Sequence edits in a nanobody designed against a BrnT family toxin

The target is a bacterial BrnT family toxin, with the sequence: MFEWDENKASLNLKKHGISFEKTQSCFSDPGIVMGHDLSHSGNEDRYIGIAKSEAGRILTFIFTIRRARNGKETFRIISSRQASSKERKAYPR

The starting nanobody, numbered sequentially along its chain, is: QVQLQESGGGLVQAGGSLRLSCAASGRISINANRGWYRQAPGKERELVATIPLPGRPTYADSVRGRFTIARDNAKNTVYLQMNSLNPEDTAVYYCNANELDSRTLEILDYWGQGTQVTVSS

Here is the predicted structure of the unmutated complex.
Amino acid sequence: MFEWDENKASLNLKKHGISFEKTQSCFSDPGIVMGHDLSHSGNEDRYIGIAKSEAGRILTFIFTIRRARNGKETFRIISSRQASSKERKAYPR
Amino acid sequence: QVQLQESGGGLVQAGGSLRLSCAASGRISINANRGWYRQAPGKERELVATIPLPGRPTYADSVRGRFTIARDNAKNTVYLQMNSLNPEDTAVYYCNANELDSRTLEILDYWGQGTQVTVSS
Repeated sequence: MFEWDENKASLNLKKHGISFEKTQSCFSDPGIVMGHDLSHSGNEDRYIGIAKSEAGRILTFIFTIRRARNGKETFRIISSRQASSKERKAYPR
Repeated sequence: QVQLQESGGGLVQAGGSLRLSCAASGRISINANRGWYRQAPGKERELVATIPLPGRPTYADSVRGRFTIARDNAKNTVYLQMNSLNPEDTAVYYCNANELDSRTLEILDYWGQGTQVTVSS
């Protein structure tokens, strides 16, 4: 299950040319890698992901995870962009 | 300090069942890709099952339909339910986790010390 702030999605599309819908497709990529976004010191844990979108581009995206009592997980997409050269090297083939 | 700890191995008769557990501690994210591998004597370590957080579990063909991988996020623990065991399943089973280090952009790869599973005929 996925969610996001629509204002942030619109700003991200304008700034980076990447929709959060396209970013959602990255979560179906079996090659996805993710870890804690240690650069963030706010109230919520943030994660960085690197994965290939359905369109074949490797994206770097920031998200949070919310877990319901029934164990269902909701991924909240915060930002997304094309992966840098350095970030692409972390993506497995 | 132990990052991944397996438990639940042992001796079981053919046709029996075991459940392996892999508890993660420290900084290993509950969102890391988790998996089980095994190594029989004289053989290479092979993938048994994976459970990525956003994706569906995957299984080696040799265990599909008999083994089930599951995740308990509250305990940061991954399980491998092994049913219909046969002697060919005898091996040391290792749990694995990997995650991206956001500072260095390297993949951090963690392995447990292994737990022995022996299936007698």

All structures and outcomes here are computed rather than measured, with the effect of each edit inferred from how a structure prediction model scores the interface.

The first mutant, L100→T/S102→R, is far inferior to the starting nanobody by the score. Both edits lie in CDR3, where L100 forms a backbone-to-backbone hydrogen bond with target M34 and rests against target M34, I48 and I50, while S102 hydrogen-bonds to the backbone of target H36 and L38. The mutant cannot be placed with confidence. Lost hydrophobic contact or crowding by arginine could be responsible, and the starting design remains the parent sequence.

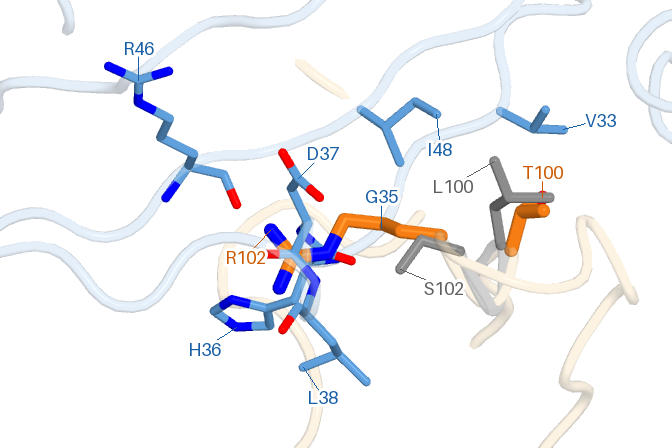
L100→T/S102→R overlaid on the parent pose near target H36, L38 and I48, with old side chains in gray, new ones in orange and target residues in blue. Only one of the repeated predictions is pictured each time, with dashes for its possible hydrogen bonds; the description keeps to bonds found in a majority of the models.

With E99→I/S102→H, predicted binding is reduced. In the parent sequence, E99 of CDR3 only grazes target M34, so disruption of the binder's S102 hydrogen bonds seems a plausible cause. However, the mutant has no reliable pose, and the two edits cannot be separated.

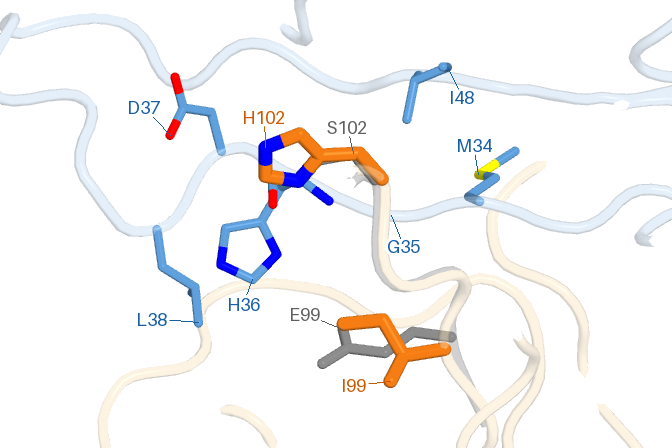
E99→I/S102→H beside target M34, H36 and L38.

N31→I/L53→D leaves predicted binding essentially unchanged. In CDR1, isoleucine gives up the hydrogen bond from N31 to target Y47 but lies against target M34, G35 and Y47. In CDR2, aspartate replaces a leucine that touched target F75 and brings a negative charge close to target E73. A gain may be offsetting a loss, and neither edit is kept.

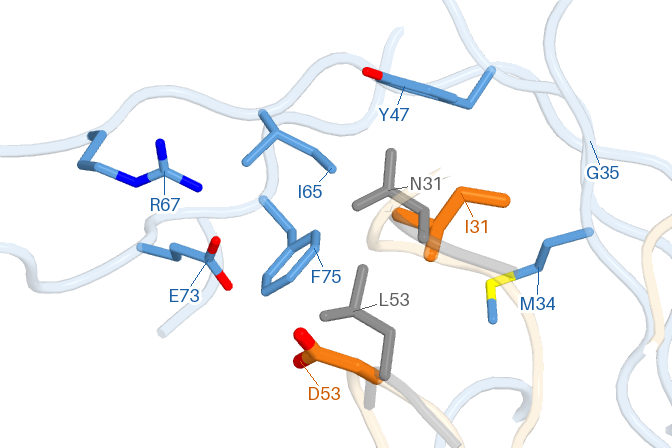
N31→I/L53→D with target M34, Y47, E73 and F75.

L100→S greatly reduces predicted binding. No dependable pose emerges, but serine is small and polar, and presumably cannot cover the hydrophobic patch of target M34, I48 and I50 as leucine does. Since serine offers the same backbone groups, this single edit points to the importance of the side chain.

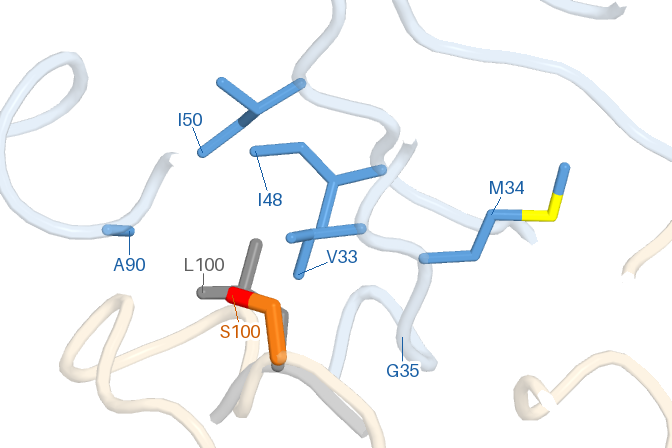
L100→S facing target M34, I48 and I50.

The mutant S102→L/T104→E is inferior by the score. Leucine lacks the hydroxyl with which binder S102 engages the target backbone. Binder T104, also in CDR3, only brushes target K86, and any attraction between the new glutamate and that lysine fails to rescue the pair. The mutant's own contacts are too uncertain to interpret.

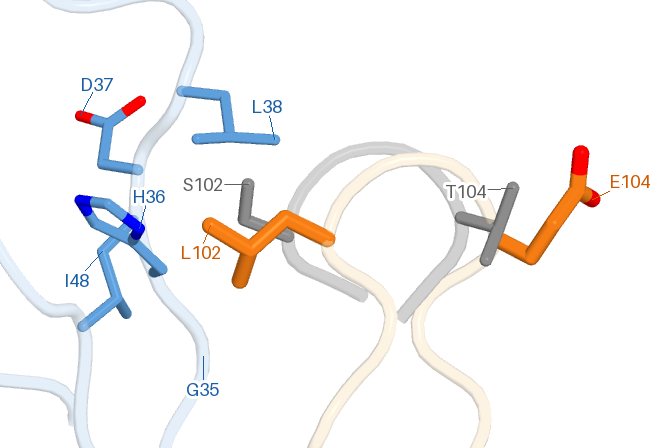
S102→L/T104→E with target H36, D37 and L38.

Predicted binding is improved by P52→T. The CDR2 proline has no consistent contact with the target, whereas threonine sits against target I32, and binder N73 gains a contact with target E73. The benefit may come from this added packing or from releasing proline's constraint on the loop. This mutant becomes the parent sequence.

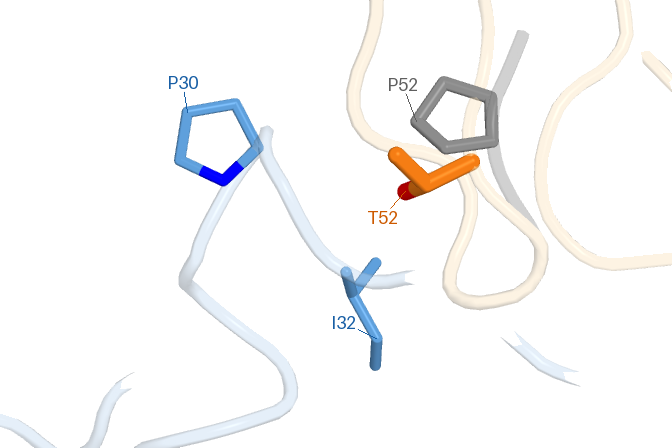
P52→T next to target P30 and I32.

L53→Y scores about level with the new parent sequence. The leucine contacts target M34 and F75; tyrosine retains both, reaches target I65 and E73, and hydrogen-bonds to the latter. Elsewhere, binder N31 and P54 gain contacts, but binder A32 loses target M34 and binder N73 loses target E73. These exchanges may cancel, and the edit is not adopted.

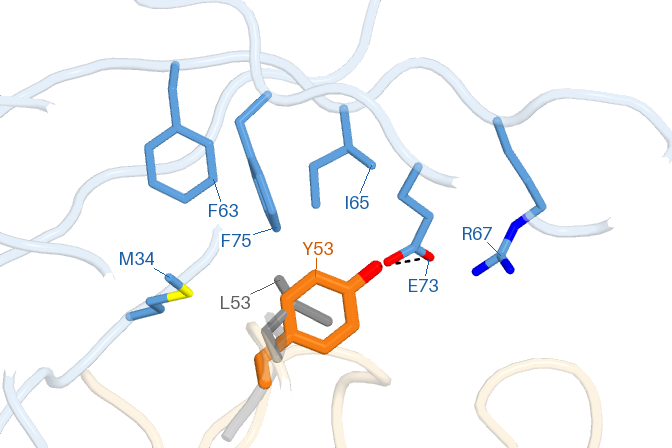
L53→Y among target M34, I65, E73 and F75.

L100→I is far inferior by the score. Isoleucine preserves the backbone hydrogen bond to target M34 and the packing against target M34 and I50, and even adds target A90, so the contacts do not explain the loss. One possibility is that a side chain branching next to the backbone fits this site less comfortably than leucine.

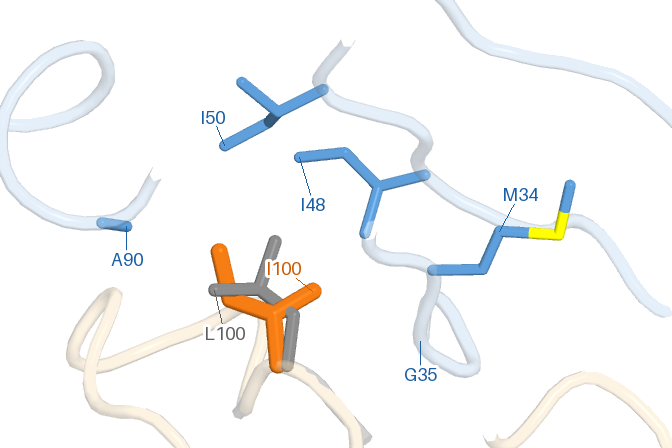
L100→I with target M34, I50 and A90.

For S102→D/L105→E, predicted binding falls sharply. In the parent sequence, S102 hydrogen-bonds to the backbone of target H36, and L105 of CDR3 lies along target K86 and E87. The model finds no convincing placement for the mutant. Aspartate cannot donate a hydrogen bond as serine can, and glutamate may be repelled by target E87, so either could contribute.

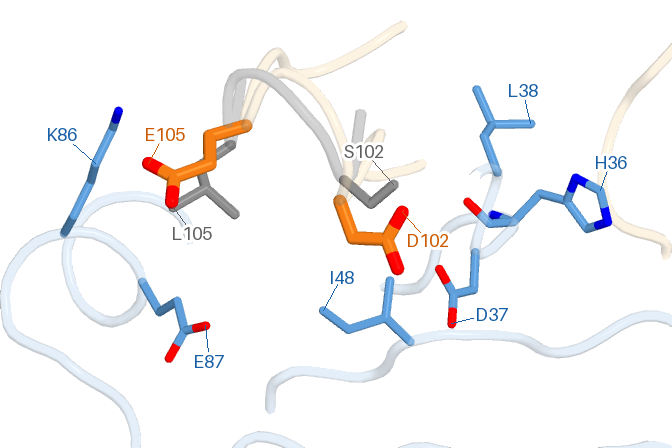
S102→D/L105→E overlaid on the parent pose near target H36, K86 and E87.

L100→R produces a large reduction in predicted binding. It puts a long, charged side chain where leucine meets target M34 and I50. The pose is unresolved, but burying a charge among these nonpolar residues would probably be costly.

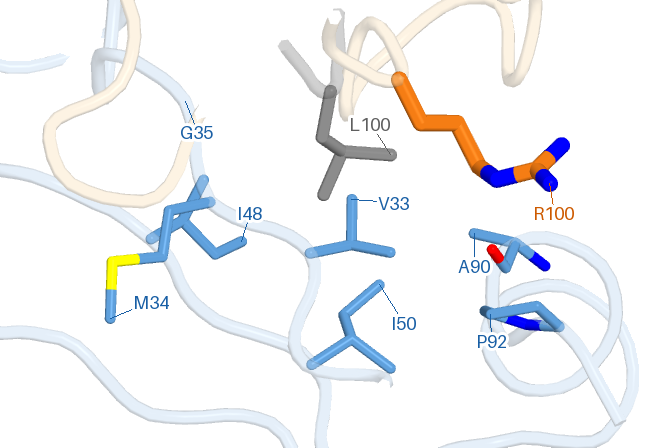
L100→R near target M34, I48 and I50.

By the score, S29→T/L100→I is inferior to the parent sequence. S29 in CDR1 skims target H36, and threonine adds only a marginal contact with target Y47. Binder I100 keeps the backbone hydrogen bond and touches target V33, M34 and I50. The loss is smaller than with L100→I alone, suggesting some compensation by S29→T, although the contacts offer little explanation.

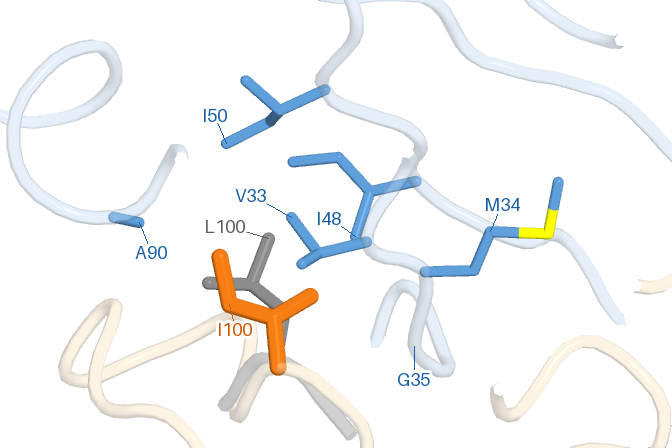
The L100→I edit with target V33, M34 and I50.

L105→P/I107→A reduces predicted binding. Proline maintains the contacts with target K86 and E87, and the backbone of binder T104 gains a hydrogen bond to that lysine. However, I107 of CDR3 rests on target V33, whereas alanine scarcely reaches target V33 or A90. Thinner packing, a constrained loop or both may account for the result.

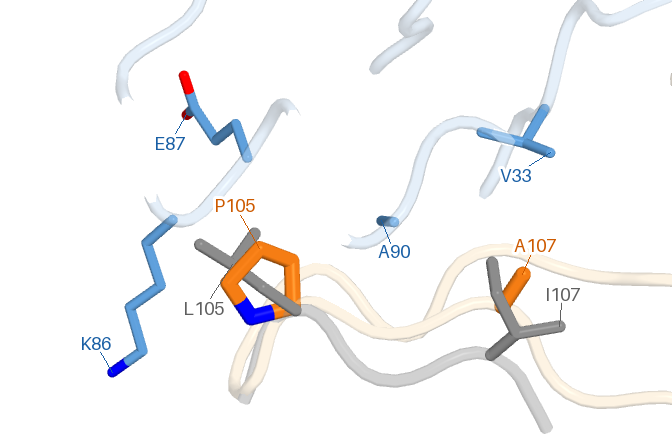
L105→P/I107→A beside target V33, K86, E87 and A90.

After R103→S, predicted binding is much the same. The CDR3 arginine leans on target L38, while serine makes no lasting contact, and binder R56 gains a hydrogen bond to the backbone of target S28. The lost contact appears to be either minor or compensated. The parent sequence is retained.

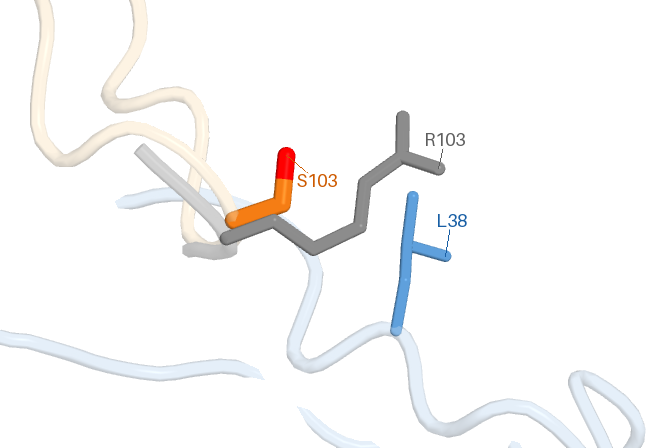
R103→S beside target L38.

The mutant L100→A is far inferior by the score and has no trustworthy pose. A methyl group is probably too short to replace leucine against target M34 and I50. Together with the isoleucine mutants, this suggests that the site depends on size and shape as well as nonpolar character.

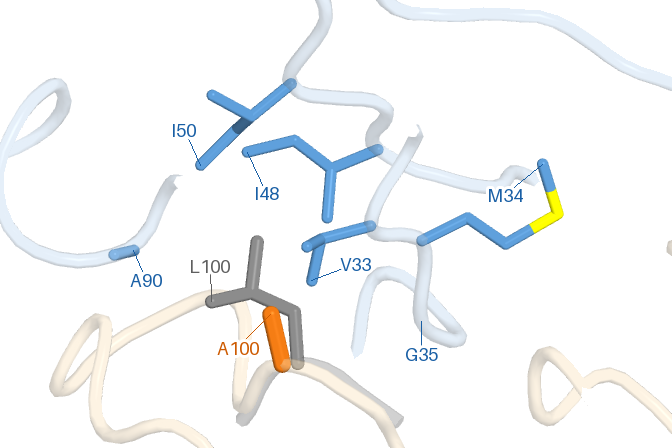
L100→A facing target M34, I48 and I50.

Predicted binding is greatly reduced by L100→F/S102→L. Phenylalanine may be too bulky or rigid for the space by target M34 and I50, while the second edit removes the hydroxyl that bonds to target H36. With the pose uncertain and the edits combined, neither explanation is established.

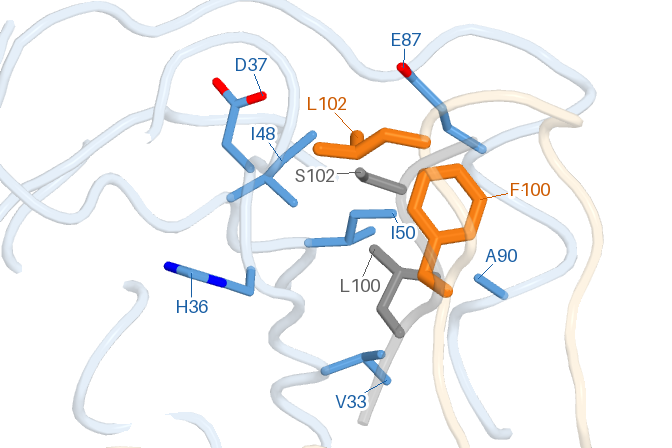
L100→F/S102→L with target H36, I48 and I50.

A32→V/L53→Y is superior by the score. Tyrosine again extends leucine's contacts with target M34 and F75 to target I65 and E73, hydrogen-bonding to the glutamate. In CDR1, A32 touches target V33 and M34, but valine has no stable contact. Binder N31 and R56 gain packing against target Y47 and P30, respectively, while binder N73 loses its packing against target E73. Because L53→Y alone is neutral, valine appears to help in this setting, perhaps by shaping the loop, though its contacts do not show how. Both edits join P52→T in the parent sequence.

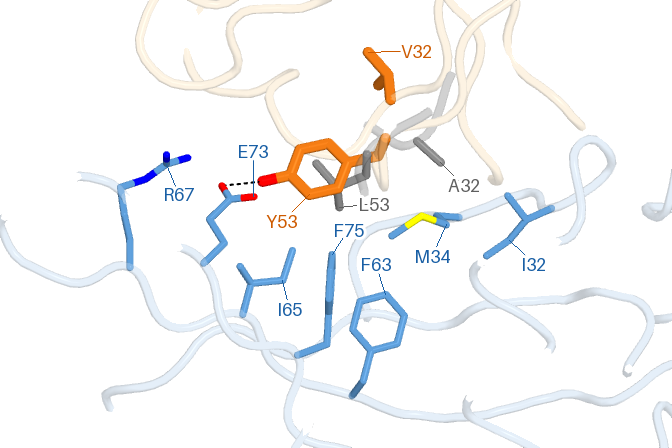
A32→V/L53→Y with target M34, I65, E73 and F75.

With N31→V/R56→N, predicted binding is improved. Binder N31 contacts only target Y47, whereas valine also meets target M34 and G35, a largely nonpolar surface that plausibly suits it. In CDR2, R56 hydrogen-bonds to the backbone of target S28 and touches target P30; asparagine instead bonds to the backbone of target F27 and rests against S28. Binder N73 loses its hydrogen bond to target E73. Neither edit can be credited separately, and both are kept.

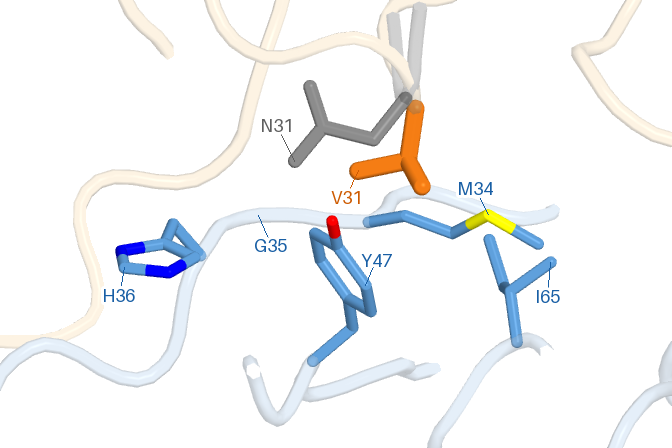
The N31→V edit with target M34, G35 and Y47.

The best design overall carries N31→V/A32→V/P52→T/L53→Y/R56→N. It is far superior to the starting nanobody by the score, and its interface is predicted with confidence. Its sequence is: QVQLQESGGGLVQAGGSLRLSCAASGRISIVVNRGWYRQAPGKERELVATITYPGNPTYADSVRGRFTIARDNAKNTVYLQMNSLNPEDTAVYYCNANELDSRTLEILDYWGQGTQVTVSS

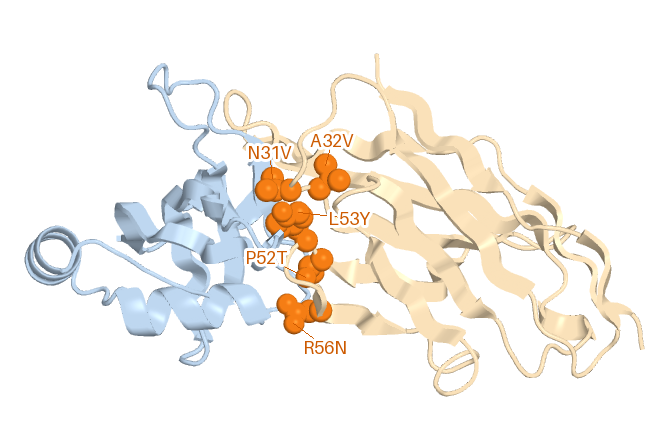
The whole final complex, with the target in pale blue, the binder in pale orange and side chains that differ from the start as orange spheres.

Against this target, the predictions favor keeping CDR3 intact. Its clearest requirement is leucine at binder position 100, bonded to the backbone of target M34 and packed against target M34, I48 and I50. Smaller, polar, charged and differently branched replacements all reduce predicted binding. A small hydrogen-bonding serine appears preferred at binder position 102, as do L105 along target K86 and E87 and I107 against target V33, although these positions are only edited in pairs. Bulk or charge at 102 is best avoided, while binder R103 tolerates serine.

The predicted gains lie in CDR1 and CDR2. The favored combination places a compact hydrophobic V31 against target M34, G35 and Y47, with valine beside it at 32, and T52 against target P30 and I32. Binder Y53 spans target M34, I65 and F75 while offering a hydroxyl to target E73, and binder N56 hydrogen-bonds to the backbone of target F27. Overall, the predictions favor closely fitted nonpolar side chains around target M34, bordered by neutral polar groups that engage the target's backbone.